Target, a DnaD domain-containing protein from Bacillales: MSKNKKRYKKVSGKVIHGTTAEERFKEIHGVTIEEWNAKQEEEFIAKTGMSYDEWYIKQVNSSTPIDYLKNRNGAVSQDDVELVKDLQKLGLNDCVINVLLDYVKIVSKIGFIHSLVREMGEIWLKKNVLTIESAIAFVREEWKN

Starting design, a 77-residue minibinder: SFEGMTPEEAVLFFANFLRKAKRMMRYIRRNGIRDEAARAFKEAVREAYLDFKRLFPNLSEEYVELVDDAFNEVQAE

Modelled complex:
Amino acid sequence: MSKNKKRYKKVSGKVIHGTTAEERFKEIHGVTIEEWNAKQEEEFIAKTGMSYDEWYIKQVNSSTPIDYLKNRNGAVSQDDVELVKDLQKLGLNDCVINVLLDYVKIVSKIGFIHSLVREMGEIWLKKNVLTIESAIAFVREEWKN
Amino acid sequence: SFEGMTPEEAVLFFANFLRKAKRMMRYIRRNGIRDEAARAFKEAVREAYLDFKRLFPNLSEEYVELVDDAFNEVQAE
Repeated sequence: MSKNKKRYKKVSGKVIHGTTAEERFKEIHGVTIEEWNAKQEEEFIAKTGMSYDEWYIKQVNSSTPIDYLKNRNGAVSQDDVELVKDLQKLGLNDCVINVLLDYVKIVSKIGFIHSLVREMGEIWLKKNVLTIESAIAFVREEWKN
Repeated sequence: SFEGMTPEEAVLFFANFLRKAKRMMRYIRRNGIRDEAARAFKEAVREAYLDFKRLFPNLSEEYVELVDDAFNEVQAE
């Protein structure tokens, strides 16, 4: 009399080569990450009357980089102040600096990586990413791909 | 992590964060950013990943695999 031992099923380890994280997200949740992000914006528009872009432009235009960091992070370090001064010395205006700080901050939950932000500032200067509109367009294009 | 998120909400937010991190790594490679800065970014993502795992130790196997696969995709860039 053997014990009835069903199974071992399964298989989650077997599929890790055959699916991406995005495909797995869709299998679990029934929507892609892109569809989920689009739904978040629809809810935001319903609540605020503005798209994310419209609201974001307003926030970016209304603050110096130091005030922007303080409002978003609660505090500003001396290293943050020196970073902002370095970016200003490169020739980036405050609105573009705010977009750049957000771009790195959005992907780094723990905080800024100051050397990365400095190098990106130099690249944005070389590529003529010099207006708020061009900075937002540049970031949006990077998020599409 | 933010505040009273359910585990499902936390996985959705963190998977989206890792997707954005993967795109940042592609940007870093495309633009020839120094290896020191690229490595520092990968290390920051790793720290966020370890913190996420510590905050949500009881996720289902499906969610653990999703997060692990997304993290490994960032590190492979």

The site has two parts. One includes target Arg24, Phe25, Ile28 and Trp36 and meets binder helices 1 and 3. The other includes target Val107, Leu116, Met120 and Trp143 and meets binder helices 1 and 2 and the loop between them.

All structures and effects on binding described here come from computation, not experiment. Each mutant alters the running best binder, initially the starting design, and is compared with it.

## Mutant 1

Problem: Ala44, in binder helix 2, rests against target Ile113. What does p.Ala44Phe do?

Solution: The mutation is predicted to be neutral and is not kept. The ring meets target Ser108 instead of Ile113, so the extra bulk seems only to exchange one contact for another.

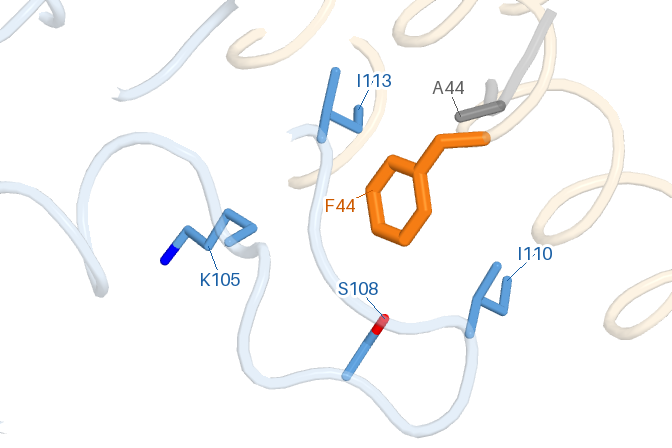
The site of p.Ala44Phe, with the old side chain gray, the new one orange, and target residues, including Ser108 and Ile113, blue. These views use one predicted model apiece and draw its polar contacts as dashes; only those that persist from model to model count as bonds in the text.

## Mutant 2

Problem: Binder Leu12 (helix 1) touches target Phe25, His29 and Trp36, while binder Phe41 (helix 2) touches target Val107, Ile113 and Leu116. How do p.Leu12Trp and p.Phe41Leu fare together?

Solution: Their predicted effect is neutral, and the running best stands. Trp12 gives up target His29, and Leu41 retains only target Ile113. Both positions may tolerate other hydrophobic shapes, though opposing effects could also cancel.

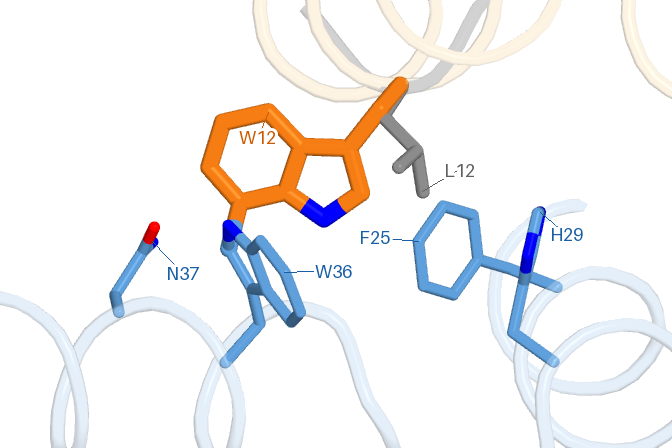
Mutation p.Leu12Trp beside target Phe25, His29 and Trp36.

## Mutant 3

Problem: What happens when p.Ala44Lys puts a long, charged side chain where alanine touches target Ile113?

Solution: The prediction is neutral, so alanine stays. Lys44 lies against target Ile110 and Ile113, presumably through its hydrocarbon stem. With alanine, phenylalanine and lysine faring alike, this position looks permissive.

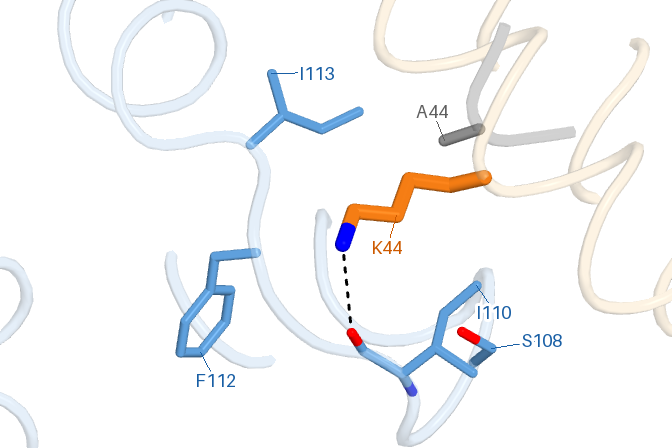
Mutation p.Ala44Lys near target Ile110 and Ile113.

## Mutant 4

Problem: Glu65, in binder helix 3, forms a salt bridge with target Arg24. What follows when p.Glu65Gln removes its charge?

Solution: This change is predicted to be neutral and is set aside. Gln65 has no lasting contact with the target. The bridge appears dispensable, perhaps because binder Asp69 also pairs with target Arg24.

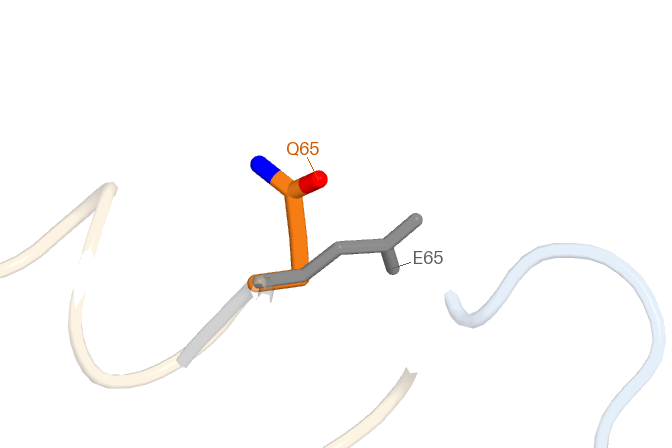
Mutation p.Glu65Gln, with the old binder overlaid on the new pose and no target residue near enough to draw.

## Mutant 5

Problem: Arg23, in binder helix 1, leans on target Trp143 and Asn145. How does p.Arg23Pro compare?

Solution: It is predicted to be deleterious and is dropped. The mutant cannot be placed reliably on the target, so its contacts are unknown. Proline lacks a backbone amide hydrogen and probably disrupts the helix here.

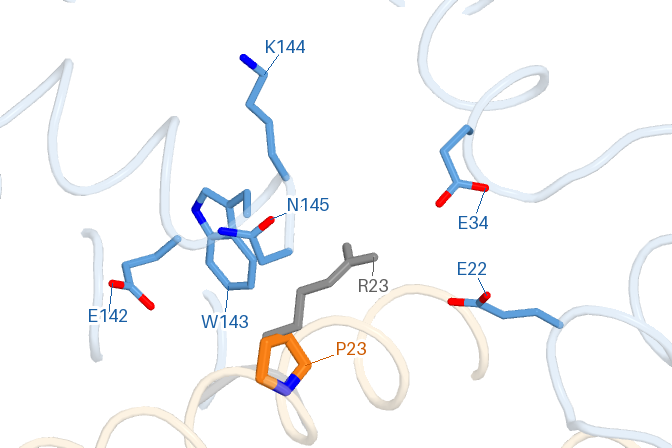
The p.Arg23Pro mutant overlaid on the earlier pose, near target Trp143 and Asn145.

## Mutant 6

Problem: Glu62, in binder helix 3, only grazes target Ile28. What is the effect of p.Glu62His?

Solution: A neutral prediction leaves the running best unchanged. His62 sits more fully against target Ile28, but contacts elsewhere lapse, including that of binder Met24 with target Val107, which may offset the gain.

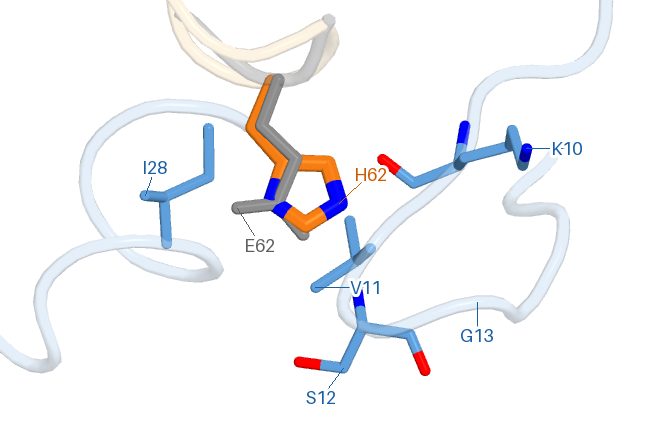
Mutation p.Glu62His with target Val11 and Ile28.

## Mutant 7

Problem: In binder helix 1, Arg19 contacts target Glu22 and Ile33, and Arg23 contacts target Trp143 and Asn145. What comes of combining p.Arg19Phe and p.Arg23Lys?

Solution: The pair is predicted to be strongly beneficial and becomes the running best. Phe19 keeps the old partners and adds target Ala21 and Phe25, suggesting that this largely hydrophobic patch prefers a ring to a charge. Lys23 preserves its packing and hydrogen-bonds to the backbone of target Trp143, while binder Lys22 gains a salt bridge to target Glu22. Neither mutation is tested alone, so the credit cannot be divided.

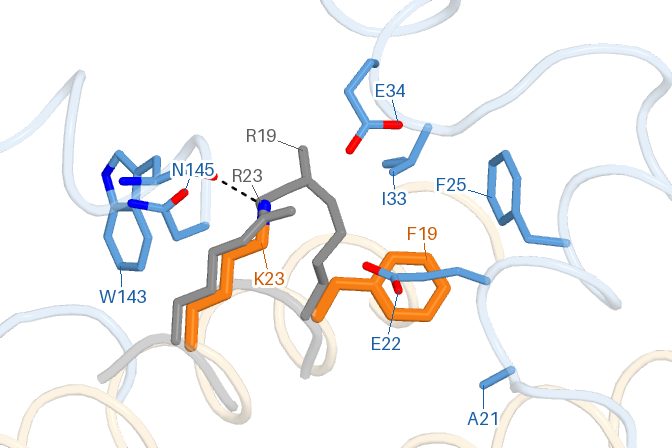
Mutations p.Arg19Phe and p.Arg23Lys among target Ala21, Glu22, Phe25, Ile33 and Trp143.

## Mutant 8

Problem: Binder Glu62 now rests on target Ile28, and binder Glu65 bridges to target Arg24. What do p.Glu62Tyr and p.Glu65Tyr do?

Solution: Together they are predicted to be deleterious, and both glutamates stay. Tyr62 leaves target Ile28 for Ile16, and Tyr65 touches target Val11, Ile16 and Arg24 without a salt bridge. Losing that bridge is tolerated in mutant 4, so the cost may come from the bulky rings or from removing both charges.

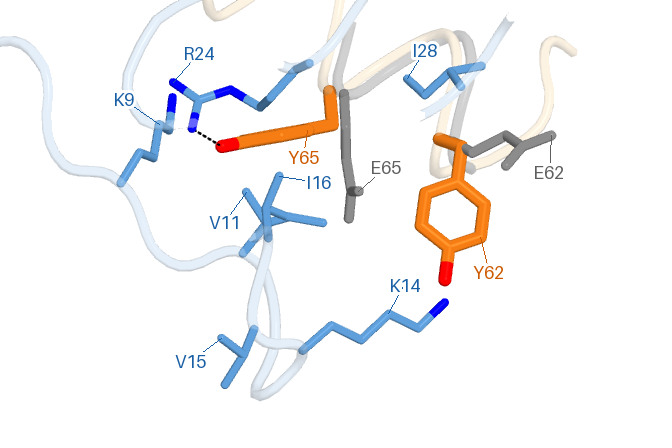
Mutations p.Glu62Tyr and p.Glu65Tyr near target Val11, Ile16, Arg24 and Ile28.

## Mutant 9

Problem: Tyr27, in binder helix 1, lies against target Met120, Phe138 and Glu142. What happens when p.Tyr27Phe removes its hydroxyl?

Solution: The predicted effect is beneficial, and the mutation is carried forward. Phe27 holds the same partners and adds target Ile123. A plain ring probably suits these mostly nonpolar surroundings because burying a hydroxyl is costly without a good hydrogen bond.

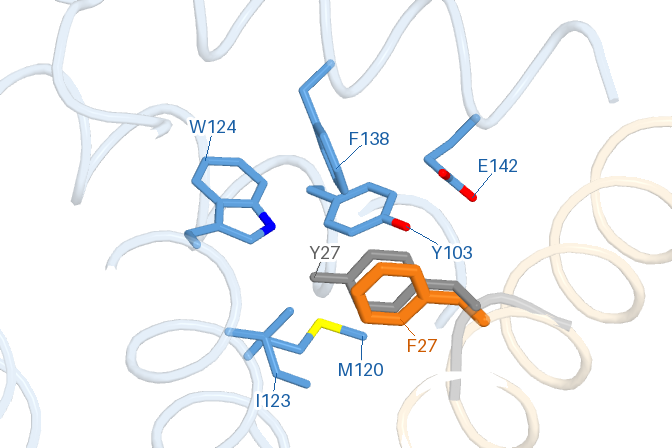
Mutation p.Tyr27Phe among target Met120, Ile123, Phe138 and Glu142.

## Mutant 10

Problem: Leu12, early in binder helix 1, touches target Phe25, His29 and Trp36. How does p.Leu12Pro fare?

Solution: Proline is predicted to be beneficial and joins the running best. It touches the same residues, and binder Asp51 loses a salt bridge to target Lys109, so the contacts do not explain the gain. Helices generally accept proline more readily near their start, which may account for the contrast with position 23.

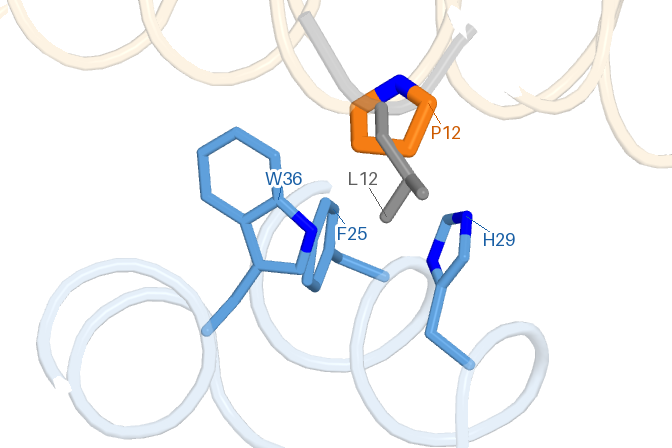
Mutation p.Leu12Pro against target Phe25, His29 and Trp36.

## Mutant 11

Problem: Binder Phe13 (helix 1) meets target Trp36, while binder Asp68 (helix 3) has no stable target partner. What results from p.Phe13Trp with p.Asp68Glu?

Solution: The combination is predicted to be neutral and is not retained. Trp13 reaches target Gln40 as well as Trp36, apparently to little effect, and Glu68 remains unengaged.

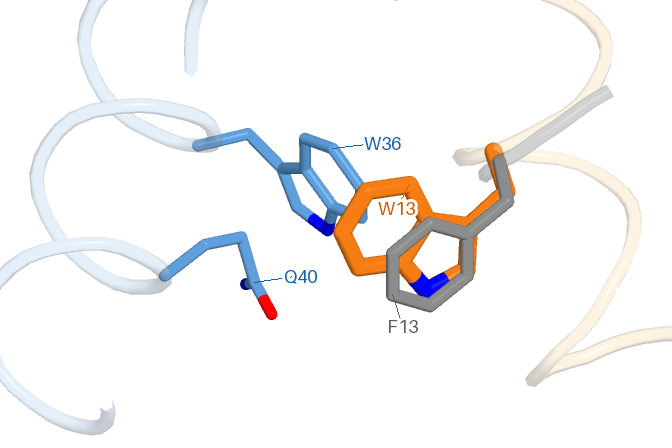
Mutation p.Phe13Trp beside target Trp36 and Gln40.

## Mutant 12

Problem: Binder Ala40 (helix 2) just brushes target Ile113, and binder Glu65 pairs with target Arg24. How do p.Ala40Gln and p.Glu65Ala compare?

Solution: Neither is kept, as the pair is predicted to be neutral. Gln40 settles against target Ile113 and hydrogen-bonds to target Ser115, while Ala65 touches target Arg24 without a charge pair. These changes may be minor or may cancel.

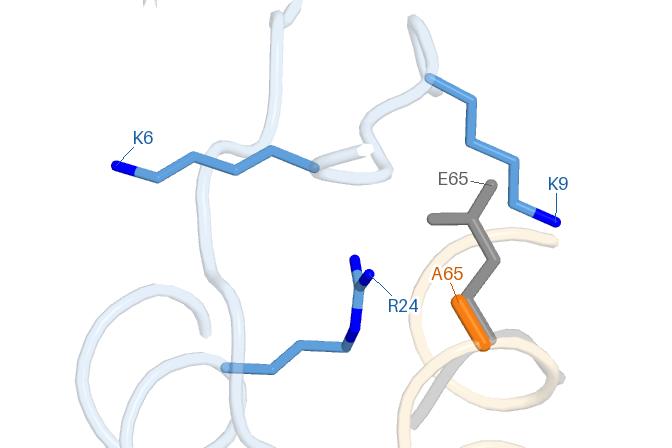
Mutation p.Glu65Ala with target Lys6, Lys9 and Arg24.

## Mutant 13

Problem: In binder helix 3, Asp68 makes no persistent target contact, while Glu73 touches target Ala21 and hydrogen-bonds to its backbone. What do p.Asp68Arg and p.Glu73Trp do?

Solution: The prediction is deleterious, so the running best stands. Arg68 finds no partner, and Trp73 lies on target Thr20 and Glu22 without the hydrogen bond. That loss is a plausible cause, but the charge reversal at position 68 could contribute.

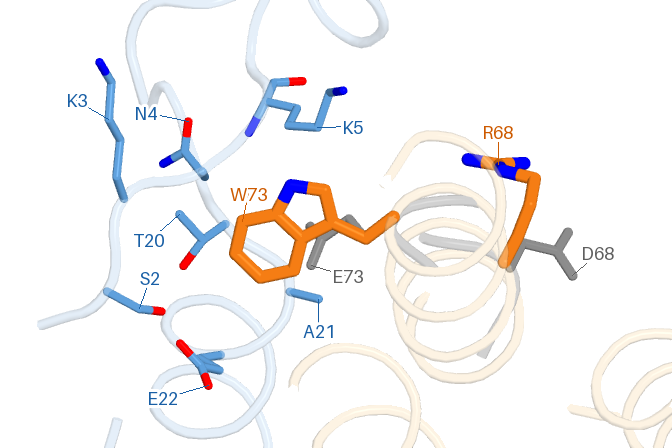
Mutations p.Asp68Arg and p.Glu73Trp, with target residues including Thr20, Ala21 and Glu22.

## Mutant 14

Problem: Binder Phe13 rests on target Trp36. What if p.Phe13Arg replaces its ring with a charged group?

Solution: The swap is predicted to be neutral, and phenylalanine stays. Arg13 still lies against target Trp36. Since phenylalanine, tryptophan and arginine all offer a flat group, that may be enough here.

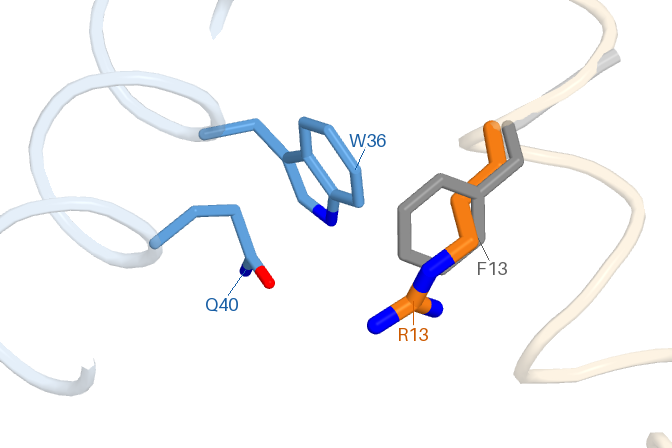
Mutation p.Phe13Arg beside target Trp36 and Gln40.

## Mutant 15

Problem: Lys20, in binder helix 1, contacts target Ile106 and Trp143. What is the effect of p.Lys20Ile?

Solution: Isoleucine is predicted to be deleterious and is discarded. It keeps target Trp143 but trades target Ile106 for Val107. Lysine's long, flexible stem may fit better than a short, branched side chain, even among hydrophobic neighbors.

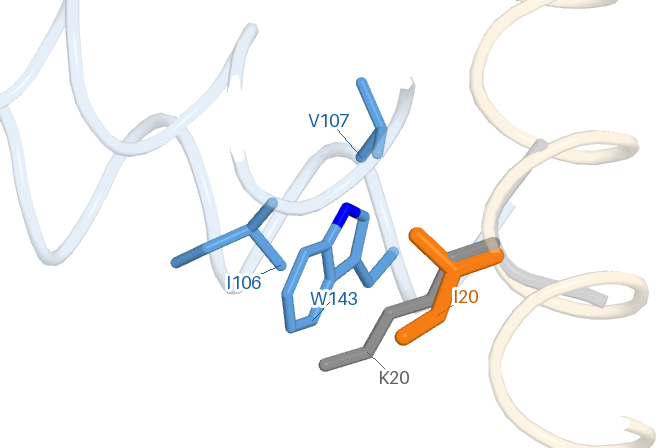
Mutation p.Lys20Ile near target Ile106, Val107 and Trp143.

## Mutant 16

Problem: Binder loop residue Arg34 touches target Glu119 and hydrogen-bonds to it through its own backbone. How does p.Arg34His fare?

Solution: It is predicted to be neutral and is not adopted. His34 keeps both interactions and adds a side-chain hydrogen bond to target Glu119. The backbone bond, which needs no particular side chain, may matter more.

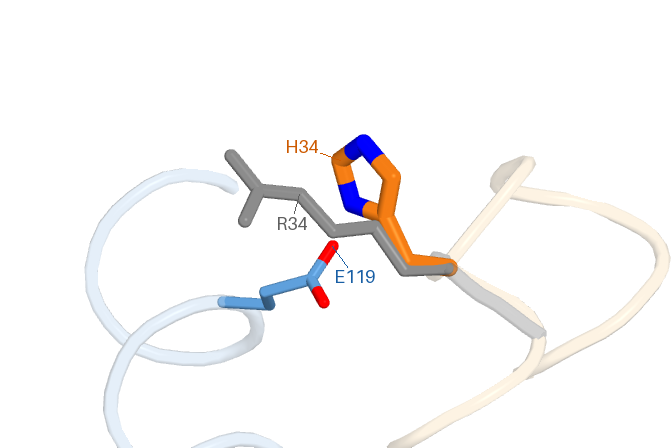
Mutation p.Arg34His next to target Glu119.

## Mutant 17

Problem: Binder Glu65 lies against target Arg24 in a salt bridge. What happens when p.Glu65Asp shortens it?

Solution: The predicted result is neutral, and glutamate remains. Asp65 touches target Arg24 but no longer forms the bridge, again suggesting that this pairing is optional.

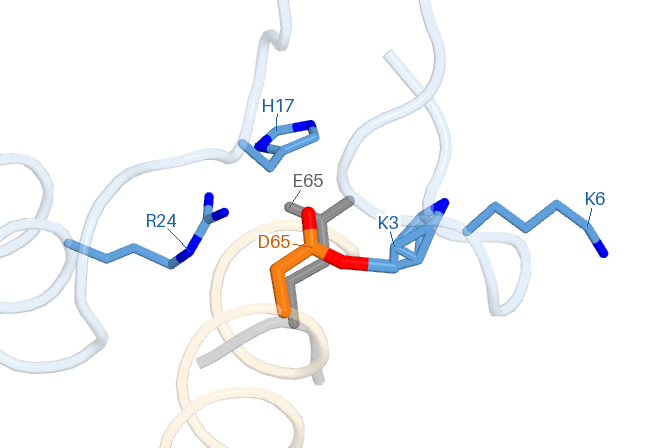
Mutation p.Glu65Asp with target His17 and Arg24.

## Mutant 18

Problem: Binder Phe17 (helix 1) contacts target Val107 and Lys109, and binder Arg34 engages target Glu119. What comes of p.Phe17Arg with p.Arg34Ser?

Solution: Predicted to be beneficial, the pair enters the running best. Arg17 lies on target Ile106, and Ser34 hydrogen-bonds to target Glu119 through both backbone and side chain. Binder Met24 and Phe41 also gain target Ile106, and binder Ala48 reaches target Val107. Similar bonds from His34 bring no predicted gain, so the repacking may matter more, but neither mutation is isolated.

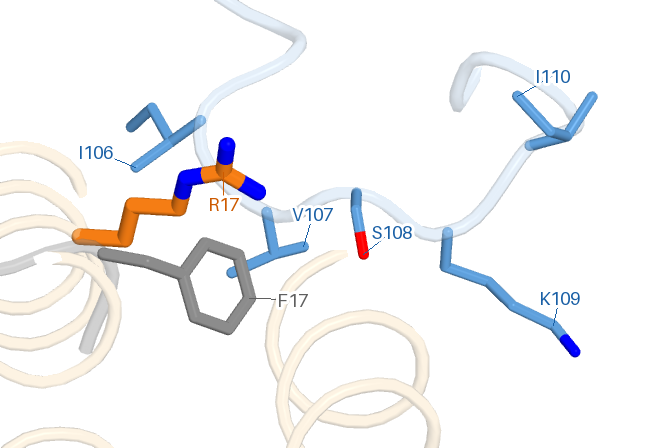
Mutation p.Phe17Arg near target Ile106, Val107 and Lys109.

## The overall best

Mutant 18 is the overall best and is predicted to bind far better than the starting design. It carries p.Leu12Pro, p.Phe17Arg, p.Arg19Phe, p.Arg23Lys, p.Tyr27Phe and p.Arg34Ser.

Final sequence: SFEGMTPEEAVPFFANRLFKAKKMMRFIRRNGISDEAARAFKEAVREAYLDFKRLFPNLSEEYVELVDDAFNEVQAE

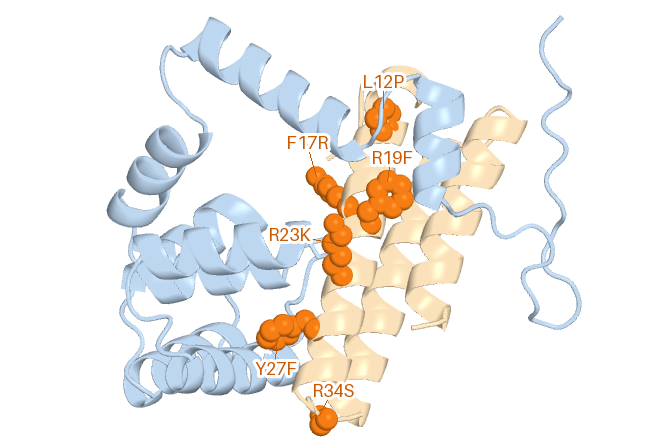
The final complex, with the target pale blue, the binder pale orange, and side chains that differ from the start as orange spheres.

## What this target wants

The predictions favor an interface built around binder helix 1, with nonpolar rings on both parts of the site: Pro12 and Phe19 around target Phe25, and Phe27 against target Met120, Ile123 and Phe138. They also favor long, flexible basic side chains, with binder Lys20 and Lys23 beside target Trp143 and binder Arg17 on target Ile106, plus a loop whose Ser34 hydrogen-bonds to target Glu119. Support for Phe19 with Lys23, and for Arg17 with Ser34, applies to each pair jointly.

Hydrophobic binder residues Met24, Ile33, Phe41 and Leu66 supply further modelled packing, while acidic Asp69 and Glu73 engage target Arg24 and the backbone of target Ala21. Binder positions 13 and 44 accept varied side chains, and the salt bridge from position 65 appears optional.

In the binder, the predictions argue against proline at 23, isoleucine at 20, paired tyrosines at 62 and 65, and arginine at 68 combined with tryptophan at 73.